# Shaping an antibody against a Neptuniibacter antidote protein

The target was a predicted plasmid maintenance system antidote protein from Neptuniibacter, or possibly one domain of it. Its binding site spanned helices and adjoining loops, mixing hydrophobic side chains with charged and polar ones.

Target sequence: MKILNGPPSVGEMIEELYLKPSRLDHSDAAEICQIDETLIGKIISGEEKIGYELAFKLAKGFNTTHSFWLNIQEDFDRADKGGSV

Starting antibody Fv: VH: QVQLVQSGGGVVQPRRSLRLSCAASGFTFSDYPMHWVRQAPGKGLEWVAVILASSGRTYYADSVKGRFTVSRDNSKNTLYLQMNSLRAEDTSVYYCARLEFLGIRGINLSLTLGTWGQGTLVTVSS VL: QPVLTQPPSASGSPGQRVTISCSGSSSNININSANWYQQLPGTAPKLLIYSGNKRASGVPDRFSGSKSGTSASLAISGLQSEDEAVYYCAALYSSGGIYLVFGGGTKLTVL

Predicted starting complex, target first:
């Protein structure tokens, strides 16, 4: 099996759905979500996992529920653990 | 002007294959996730599949997973749906649609299917 | 798969106001950004409302959207015969992937 099909990361959702189609960058995401630009970069790269507070900031910025983002993170973490054997 | 023009439909027997095409113009095709949505005669809309812009990752509705493949050729600005092992319940009008981000920066942002193709009828005779 | 629930039909007389509901049952559904689509007979769906309450370009202001709790609503005031169509709500959801879900559609009849 050469192709991995897993759930999207929070970073993939932000980049693929919100930033690239709108031609926005990490600075724009930081402004939209009211999150420090360095921290947005870490969220997108996966260095920073989102918790309750960051999920609310993403939700406000991208007009989602906070559970939408928490569920994405949980699904990704579950699959990543299962795939890291 | 943004436009999606579809082709490739028709009547096909069960267990056969068919490929649908969706030609894009008026926008930078490679920047946008693209979707397929279908509608059986007299029924509602059913989401079928998505292909992401950069990663090229694909996701499918359970009803078509393992049988349908979405793909794109950015050099031809064309989206494809390869439909294998067709069943009578796959009879539908198939629409391609562009996922886009609408709204005023900072407020009122939304992901939408803002641009749709004209639809292509696929009939699977049982 | 998660479900967005709409009434199967609605009706009103010319000049009246009608409201169509859309409710999601799952926390995986992003109901806050629900969109509304109009489908006239024999045509592709057309974006009507985005971001819960914003009209797409060219949509008359007698169409409005709102949300409350886990529900979204489409309201049409000043009903006209050309409003006779099927109306769909839709939302993104994530459960091991990126998916879209449509409501079952509401057939609006103008009496």
């Amino acid at each position: 099996m050469k192709i991995l099909n897993g759930p999207p990361s929070v970073g993939e959702m932000i980049e693929e759905l919100y930033l690239k189609p709108s031609r926005l960058d990490h600075s724009d995401a930081a402004e939209i979500c009211q999150i420090d630009e360095t921290l947005i970069g870490k969220i997108i790269s996966g260095e920073e996992k989102i918790g309750y507070e960051l999920a609310f900031k993403l939700a406000k910025g991208f007009n989602t529920t906070h559970s939408f983002w928490l569920n994405i993170q949980e699904d990704f973490d579950r699959a990543d653990k299962g795939g890291s054997v | 002007q943004v436009q999606l023009v579809q082709s490739g439909g028709g009547v096909v027997q069960p267990r056969r294959s068919l490929r649908l095409s969706c030609a894009a113009s008026g926008f930078t095709f490679s920047d946008y996730p693209m979707h397929w949505v279908r509608q059986a005669p007299g029924k509602g809309l059913e989401w079928v599949a998505v292909i992401l812009a950069s990663s090229g990752r694909t996701y499918y509705a359970d009803s078509v997973k393992g049988r349908f493949t979405v793909s794109r050729d950015n050099s031809k600005n064309t989206l494809y749906l390869q439909m294998n092992s067709l069943r009578a319940e796959d009879t539908s009008v198939y629409y391609c649609a562009r996922l886009e981000f609408l709204g005023i920066r900072g407020i009122n942002l939304s992901l939408t299917l803002g641009t749709w193709g004209q639809g292509t009828l696929v009939t699977v005779s049982s | 798969q998660p479900v967005l629930t709409q009434p199967p039909s609605a009706s009103g007389s010319p000049g009246q106001r009608v409201t169509i509901s859309c409710s999601g049952s799952s926390s995986n559904i992003n109901i806050n950004s629900a969109n509304w689509y109009q489908q006239l007979p024999g045509t592709a769906p057309k974006l009507l409302i985005y971001s819960g309450n914003k009209r797409a370009s060219g949509v008359p202001d007698r169409f409005s959207g709102s949300k409350s709790g886990t529900s979204a609503s489409l309201a049409i005031s000043g009903l006209q015969s050309e409003d006779e169509a099927v109306y769909y709500c839709a939302a993104l959801y994530s459960s091991g992937g990126i998916y879209l879900v449509f409501g079952g559609g509401t057939k609006l009849t103008v009496l």

All structures and outcomes here were computed rather than measured, so every statement about binding is a prediction. Residues are numbered sequentially along each chain. In each trial, a script mutated the incumbent, the best design so far, and mutations carried forward only if they improved on it.

## The CDR-H1 and CDR-L3 contacts

Trial 1 introduced heavy-chain Y32->N and G106->R with light-chain S94->G, and predicted affinity was about unchanged. The arginine formed a salt bridge with target E31, but the smaller residues at 32 and 94 gave up packing against target P21 and against F68 and I72, respectively. Gains and losses may have cancelled.

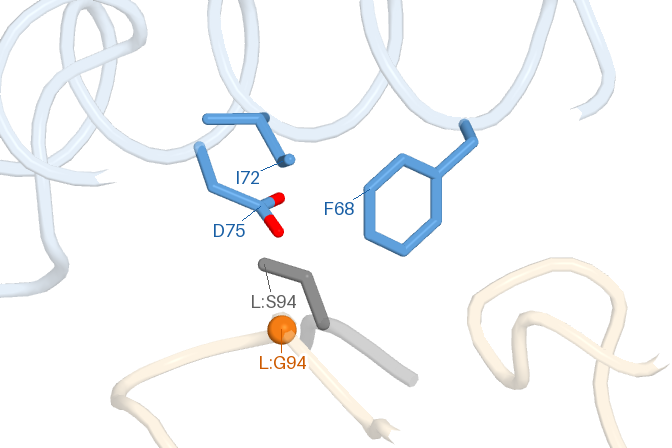
Light-chain S94->G near target F68, I72 and D75, with the old side chain gray, the new one orange and target residues blue. Each close-up shows one of several predicted models, with close polar atoms joined by dashes; some don't hold up in repeat predictions, and the text doesn't count them.

Trial 2 tested heavy-chain T28->E, D31->Y and G106->W, and modelled binding was roughly level with the incumbent. Target R23 lost its hydrogen bond from position 28 and its salt bridge from 31, resting against the tyrosine instead, which may have compensated. The tryptophan found no stable partner.

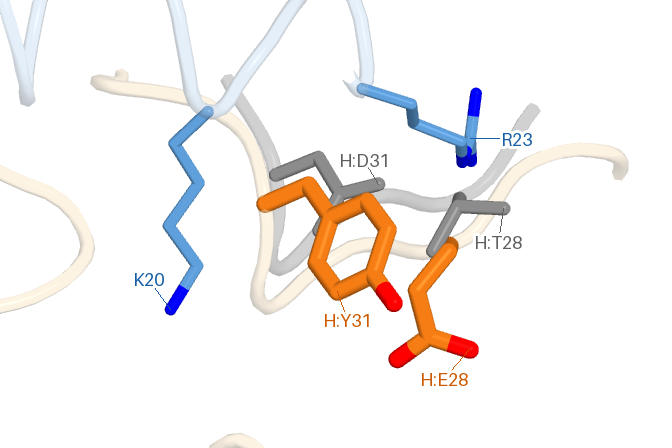
Heavy-chain D31->Y and T28->E beside target K20 and R23.

With heavy-chain Y59->R and light-chain S95->A and I98->V in trial 3, predicted affinity fell sharply. The tyrosine's hydrogen bond to the target G6 backbone disappeared, and the shorter valine kept target M13 but lost P8. Position 95 remained peripheral. A weaker hold on the target's N-terminal loop may have contributed.

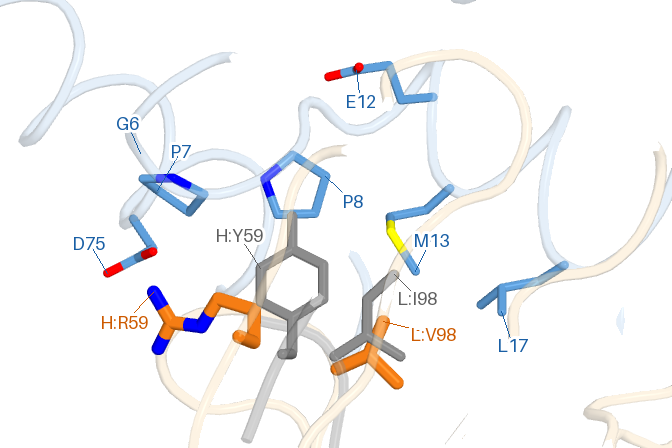
Heavy-chain Y59->R and light-chain I98->V with target residues including G6, P8 and M13.

## CDR-L1 and the target's N63 to N71 stretch

Carrying heavy-chain L99->V and light-chain N28->R and N32->D, the trial 4 antibody was predicted to attach about as firmly as before. R28 traded a hydrogen bond to target N71 for packing and a salt bridge with D75, but approached the target's like-charged R78. D32 lost its hold on target T64, and V99 made no lasting contact.

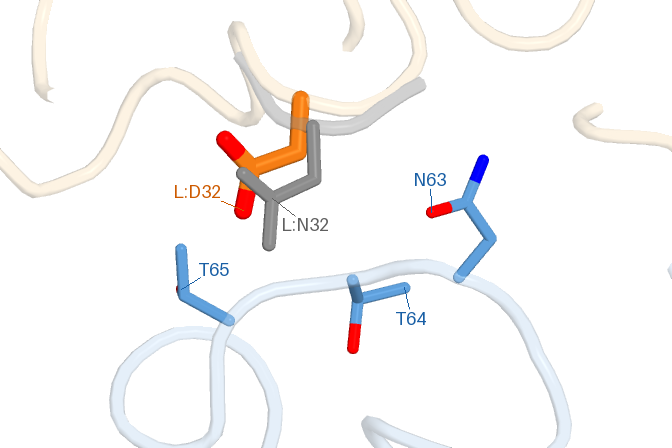
Light-chain N32->D beside target N63, T64 and T65.

In trial 5, heavy-chain R105->H with light-chain S27->G and S33->T yielded a looser predicted binder. Histidine, shorter and mostly neutral, lost the salt bridges to target D28 and E31. Glycine lost hydrogen bonds to target S67 and N71, while threonine only brushed F62 and N63. The missing polar contacts plausibly explained the decline.

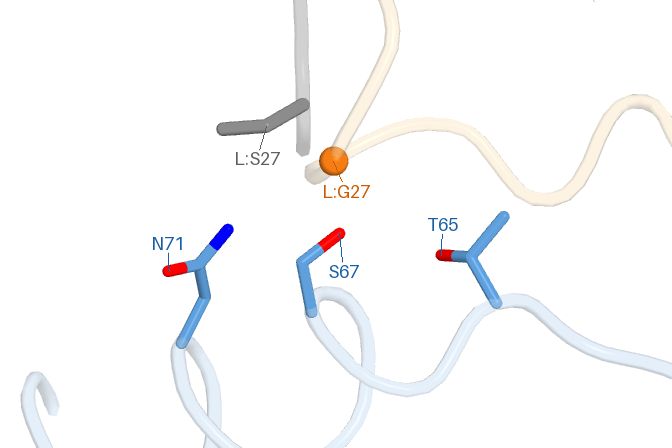
Light-chain S27->G near target T65, S67 and N71.

## CDR-H3 and the patch around target F62

With heavy-chain E100->K, F101->V and L109->P in trial 6, the modelled grip was tighter, and this variant became the incumbent. Proline kept the backbone hydrogen bond to target N63 and added packing against F62 and N63. Valine held target Y18 but not S22, and lysine, like the glutamate before it, had no steady partner. Nearby, heavy-chain I104 settled against target L24 and I32. Proline's rigid ring may have shaped the loop to this hydrophobic patch, though its effect was not isolated.

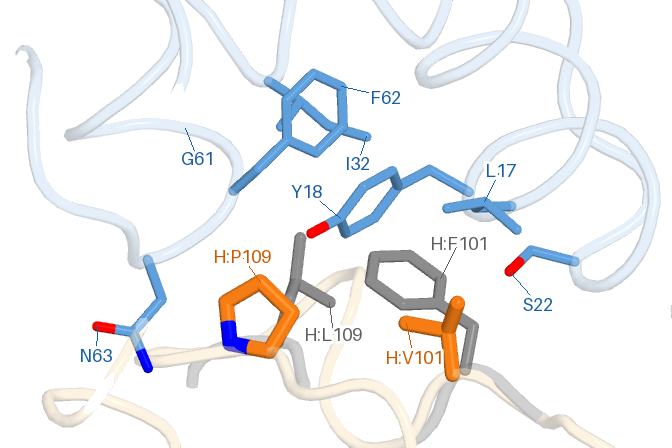
Heavy-chain L109->P and F101->V with target residues including Y18, F62 and N63.

Once heavy-chain L52->S, T58->E and P109->R were in place for trial 7, predicted affinity was lower. Serine gave up leucine's packing against target E12 and E16, and glutamate merely grazed I3. Arginine reached target I32 and the G61 backbone, but proline's fit against F62 and N63 was gone, as was the contact between heavy-chain I104 and target I32.

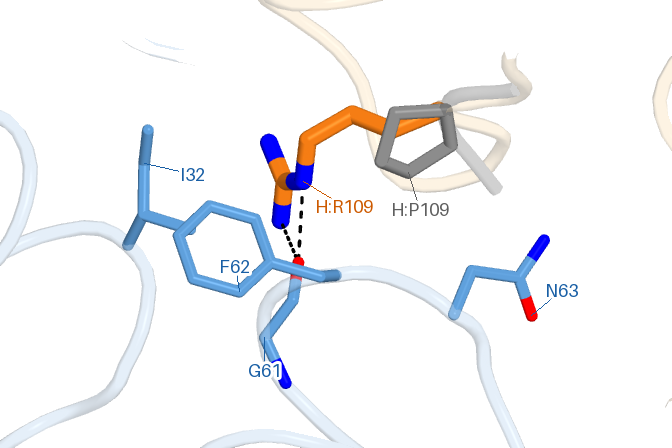
Heavy-chain P109->R among target I32, G61, F62 and N63.

## CDR-H2 and the surface around target E16

Trial 8 examined heavy-chain A53->W, R57->T and P109->N, and the result was a loss in computed binding. Tryptophan added packing against target E16 and K20, but threonine could not replace arginine's salt bridge to E12. Asparagine lay against target Y18 rather than F62 and N63. The added bulk apparently did not repay those losses.

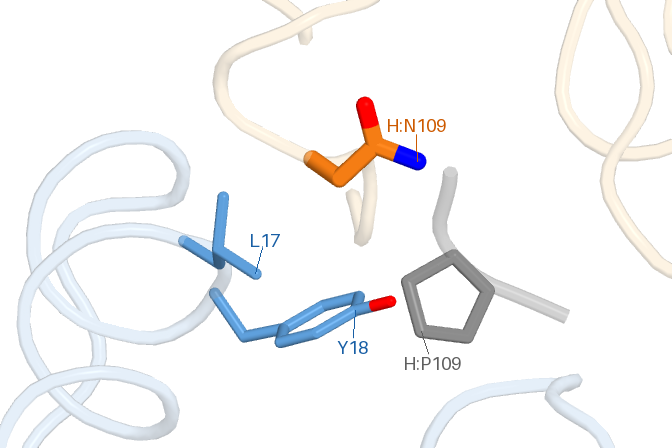
Heavy-chain P109->N near target L17 and Y18, with the old binder laid onto the new pose.

When trial 9 brought in heavy-chain S55->T and T58->A with light-chain S33->K, expected affinity dropped steeply. Position 55 switched its side-chain hydrogen bond from target E16 to E12, alanine skimmed N5, and lysine leaned on N63. Elsewhere, heavy-chain V101 and I104 lost target Y18 and I32, respectively, suggesting a disturbance well beyond the mutated sites.

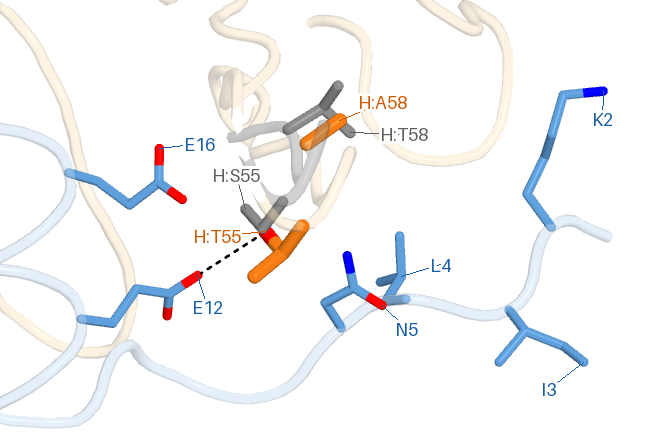
Heavy-chain S55->T and T58->A with target residues including N5, E12 and E16.

Bearing heavy-chain Y32->N, V101->F and L111->S, the trial 10 antibody was predicted to attach with about equal firmness. Yet position 32 drew back from target P21, 101 lost Y18, and 111 lost L17 and Y18. New contacts may have compensated: heavy-chain I107 met target I32, and light-chain N30 and N32 hydrogen-bonded to the target backbone at T65 and T64.

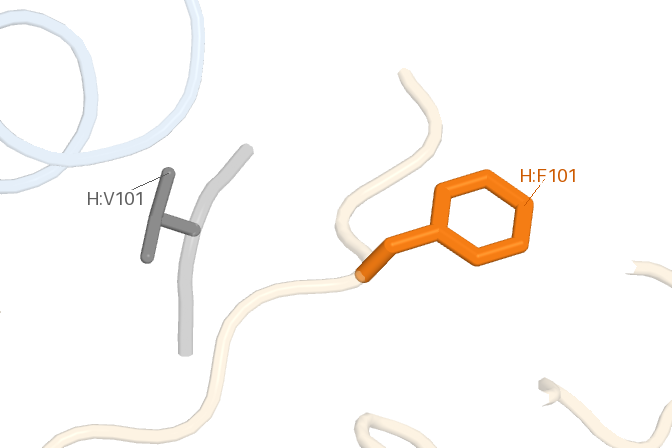
Heavy-chain V101->F, with the old binder laid onto the new pose and no target residue close enough to draw.

In trial 11, heavy-chain L52->I and I104->L with light-chain S95->P gave a weaker predicted binder. L104 kept the same hydrophobic partners, and P95 stayed at the fringe of target D75. I52 retained target E16 but lost E12, while heavy-chain A53 and S55 lost hydrogen bonds to E16. Isoleucine's branching near the backbone may have unsettled CDR-H2.

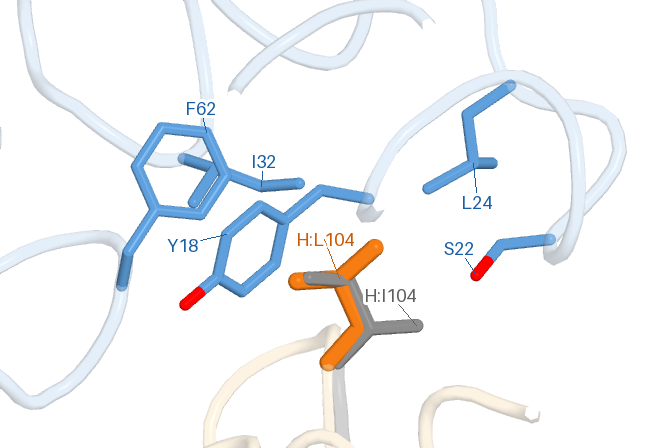
Heavy-chain I104->L among target Y18, S22, L24, I32 and F62.

## CDR-L1 beside target T65

Trial 12 made only light-chain I29->S, and the computed grip tightened, giving a new incumbent. Isoleucine had made no stable contact, and serine only grazed target T65, so direct contact hardly explained the gain. The antibody may have reseated: heavy-chain R57 now met target P8, and light-chain S94 hydrogen-bonded to the target F68 backbone.

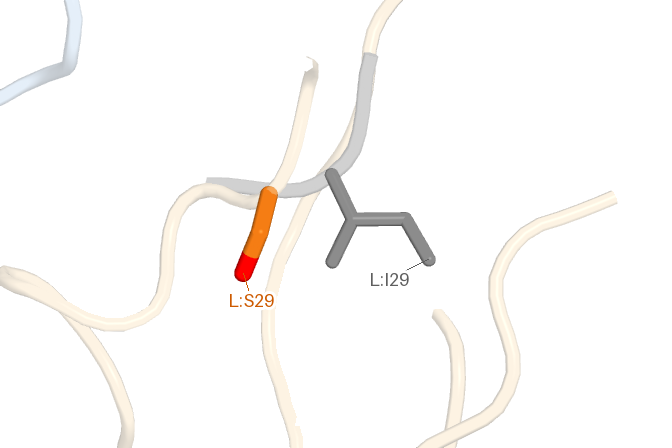
Light-chain I29->S, with no target residue near enough to draw.

With heavy-chain N108->D and light-chain I31->Y and S33->P in trial 13, predicted affinity was far lower. Target N63 lost both the packing from position 108 and the hydrogen bond from serine to its backbone. Y31 gained a backbone hydrogen bond to target T65, apparently too little to compensate. Proline, which lacks serine's hydroxyl, may also have strained the loop.

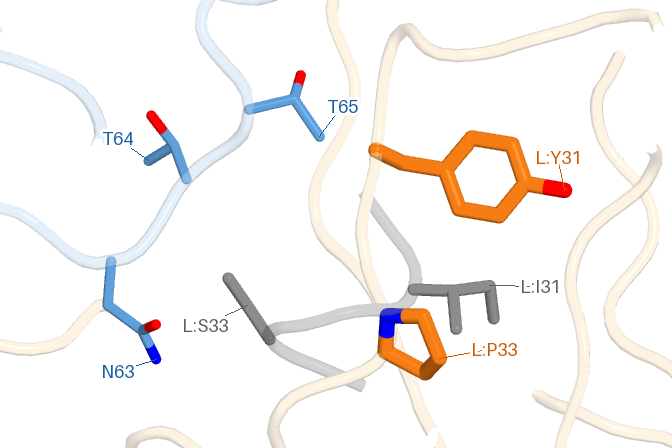
Light-chain S33->P and I31->Y beside target N63, T64 and T65.

## CDR-H1 and the target's E16 to R23 stretch

Trial 14 tested heavy-chain Y32->H and P33->V with light-chain I31->Y, and modelled binding improved, making this the incumbent. Histidine stayed against target P21, though without tyrosine's hydrogen bond, and valine rested against E16, which proline had only brushed. Light-chain Y31 had no steady contact, but its neighbours N28 and S29 gained backbone hydrogen bonds to target S67 and T65. Either region could have supplied the benefit.

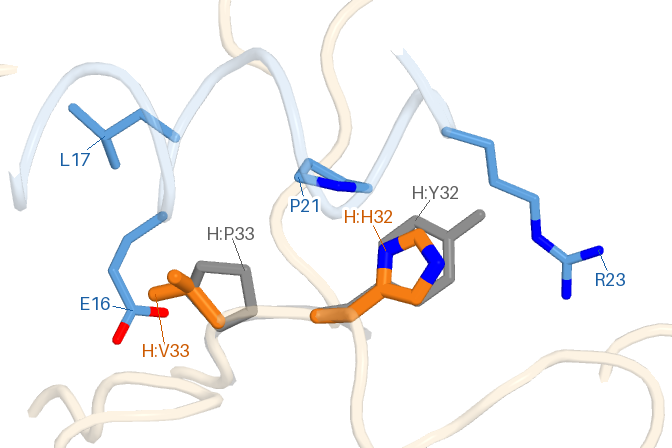
Heavy-chain P33->V and Y32->H near target E16, L17, P21 and R23.

Under heavy-chain S30->Q in trial 15, predicted affinity held about steady. Serine had scarcely reached target K20 and glutamine engaged nothing, as might be expected at the rim of an interface.

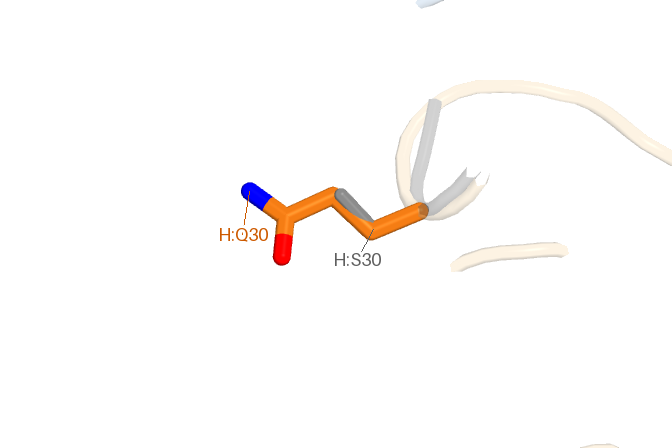
Heavy-chain S30->Q, with no target residue within drawing range.

Carrying heavy-chain V33->G and light-chain S29->K and S33->G, the trial 16 antibody was predicted to attach less firmly. The glycines removed valine's packing against target E16 and serine's hydrogen bond to the N63 backbone. K29 remained hydrogen-bonded to target T65 but lost the backbone-to-backbone pairing. Glycine's flexibility may have added to the cost.

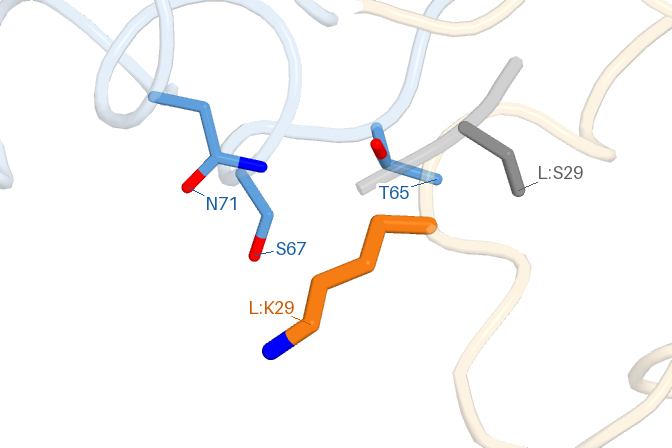
Light-chain S29->K near target T65, S67 and N71.

## CDR-H3 between target Y18 and N63

In trial 17, heavy-chain V101->Y, N108->Q and P109->L yielded a looser modelled binder. Tyrosine kept target Y18 and added a backbone hydrogen bond to S22. However, glutamine withdrew from target N63, and leucine kept only the backbone bond to it. Heavy-chain I104 also lost target L24, I32 and F62, suggesting that this loop's contacts depended on its overall shape.

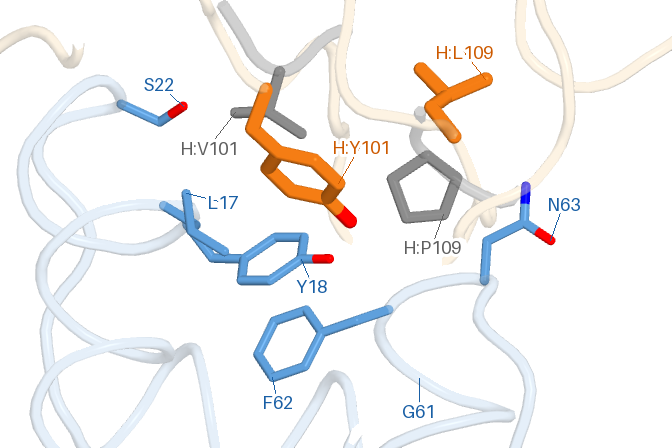
Heavy-chain V101->Y and P109->L with target residues including Y18, S22, F62 and N63.

## The whole interface

The best design came from trial 14 and was predicted to bind far better than the start, with a confidently modelled interface. It carried heavy-chain Y32->H, P33->V, E100->K, F101->V and L109->P, plus light-chain I29->S and I31->Y.

Final sequence: VH: QVQLVQSGGGVVQPRRSLRLSCAASGFTFSDHVMHWVRQAPGKGLEWVAVILASSGRTYYADSVKGRFTVSRDNSKNTLYLQMNSLRAEDTSVYYCARLKVLGIRGINPSLTLGTWGQGTLVTVSS VL: QPVLTQPPSASGSPGQRVTISCSGSSSNSNYNSANWYQQLPGTAPKLLIYSGNKRASGVPDRFSGSKSGTSASLAISGLQSEDEAVYYCAALYSSGGIYLVFGGGTKLTVL

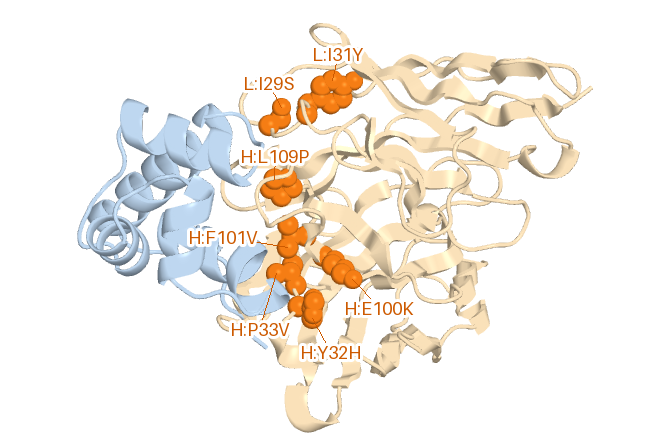
The final complex, with the target pale blue, the binder pale orange and side chains that differ from the start as orange spheres.

The predictions favored a CDR-H3 that laid nonpolar side chains at heavy-chain 101, 104 and 109 across target Y18, L24, I32 and F62, with heavy-chain N108 against target N63. Around the target's acidic E12 and E16, they favored heavy-chain V33 and L52 for packing, S55 for hydrogen bonds and positive R57 for a salt bridge, with Y59 bonding to the nearby target loop. On the light chain, they favored small polar serines at 29 and 33, facing target T65 and N63.

Heavy-chain 28, 30, 31, 32 and 106 appeared more forgiving. The changes to avoid were replacements of heavy-chain L52 or P109 or of light-chain S33, since every variant making one lost predicted affinity, although always alongside other mutations.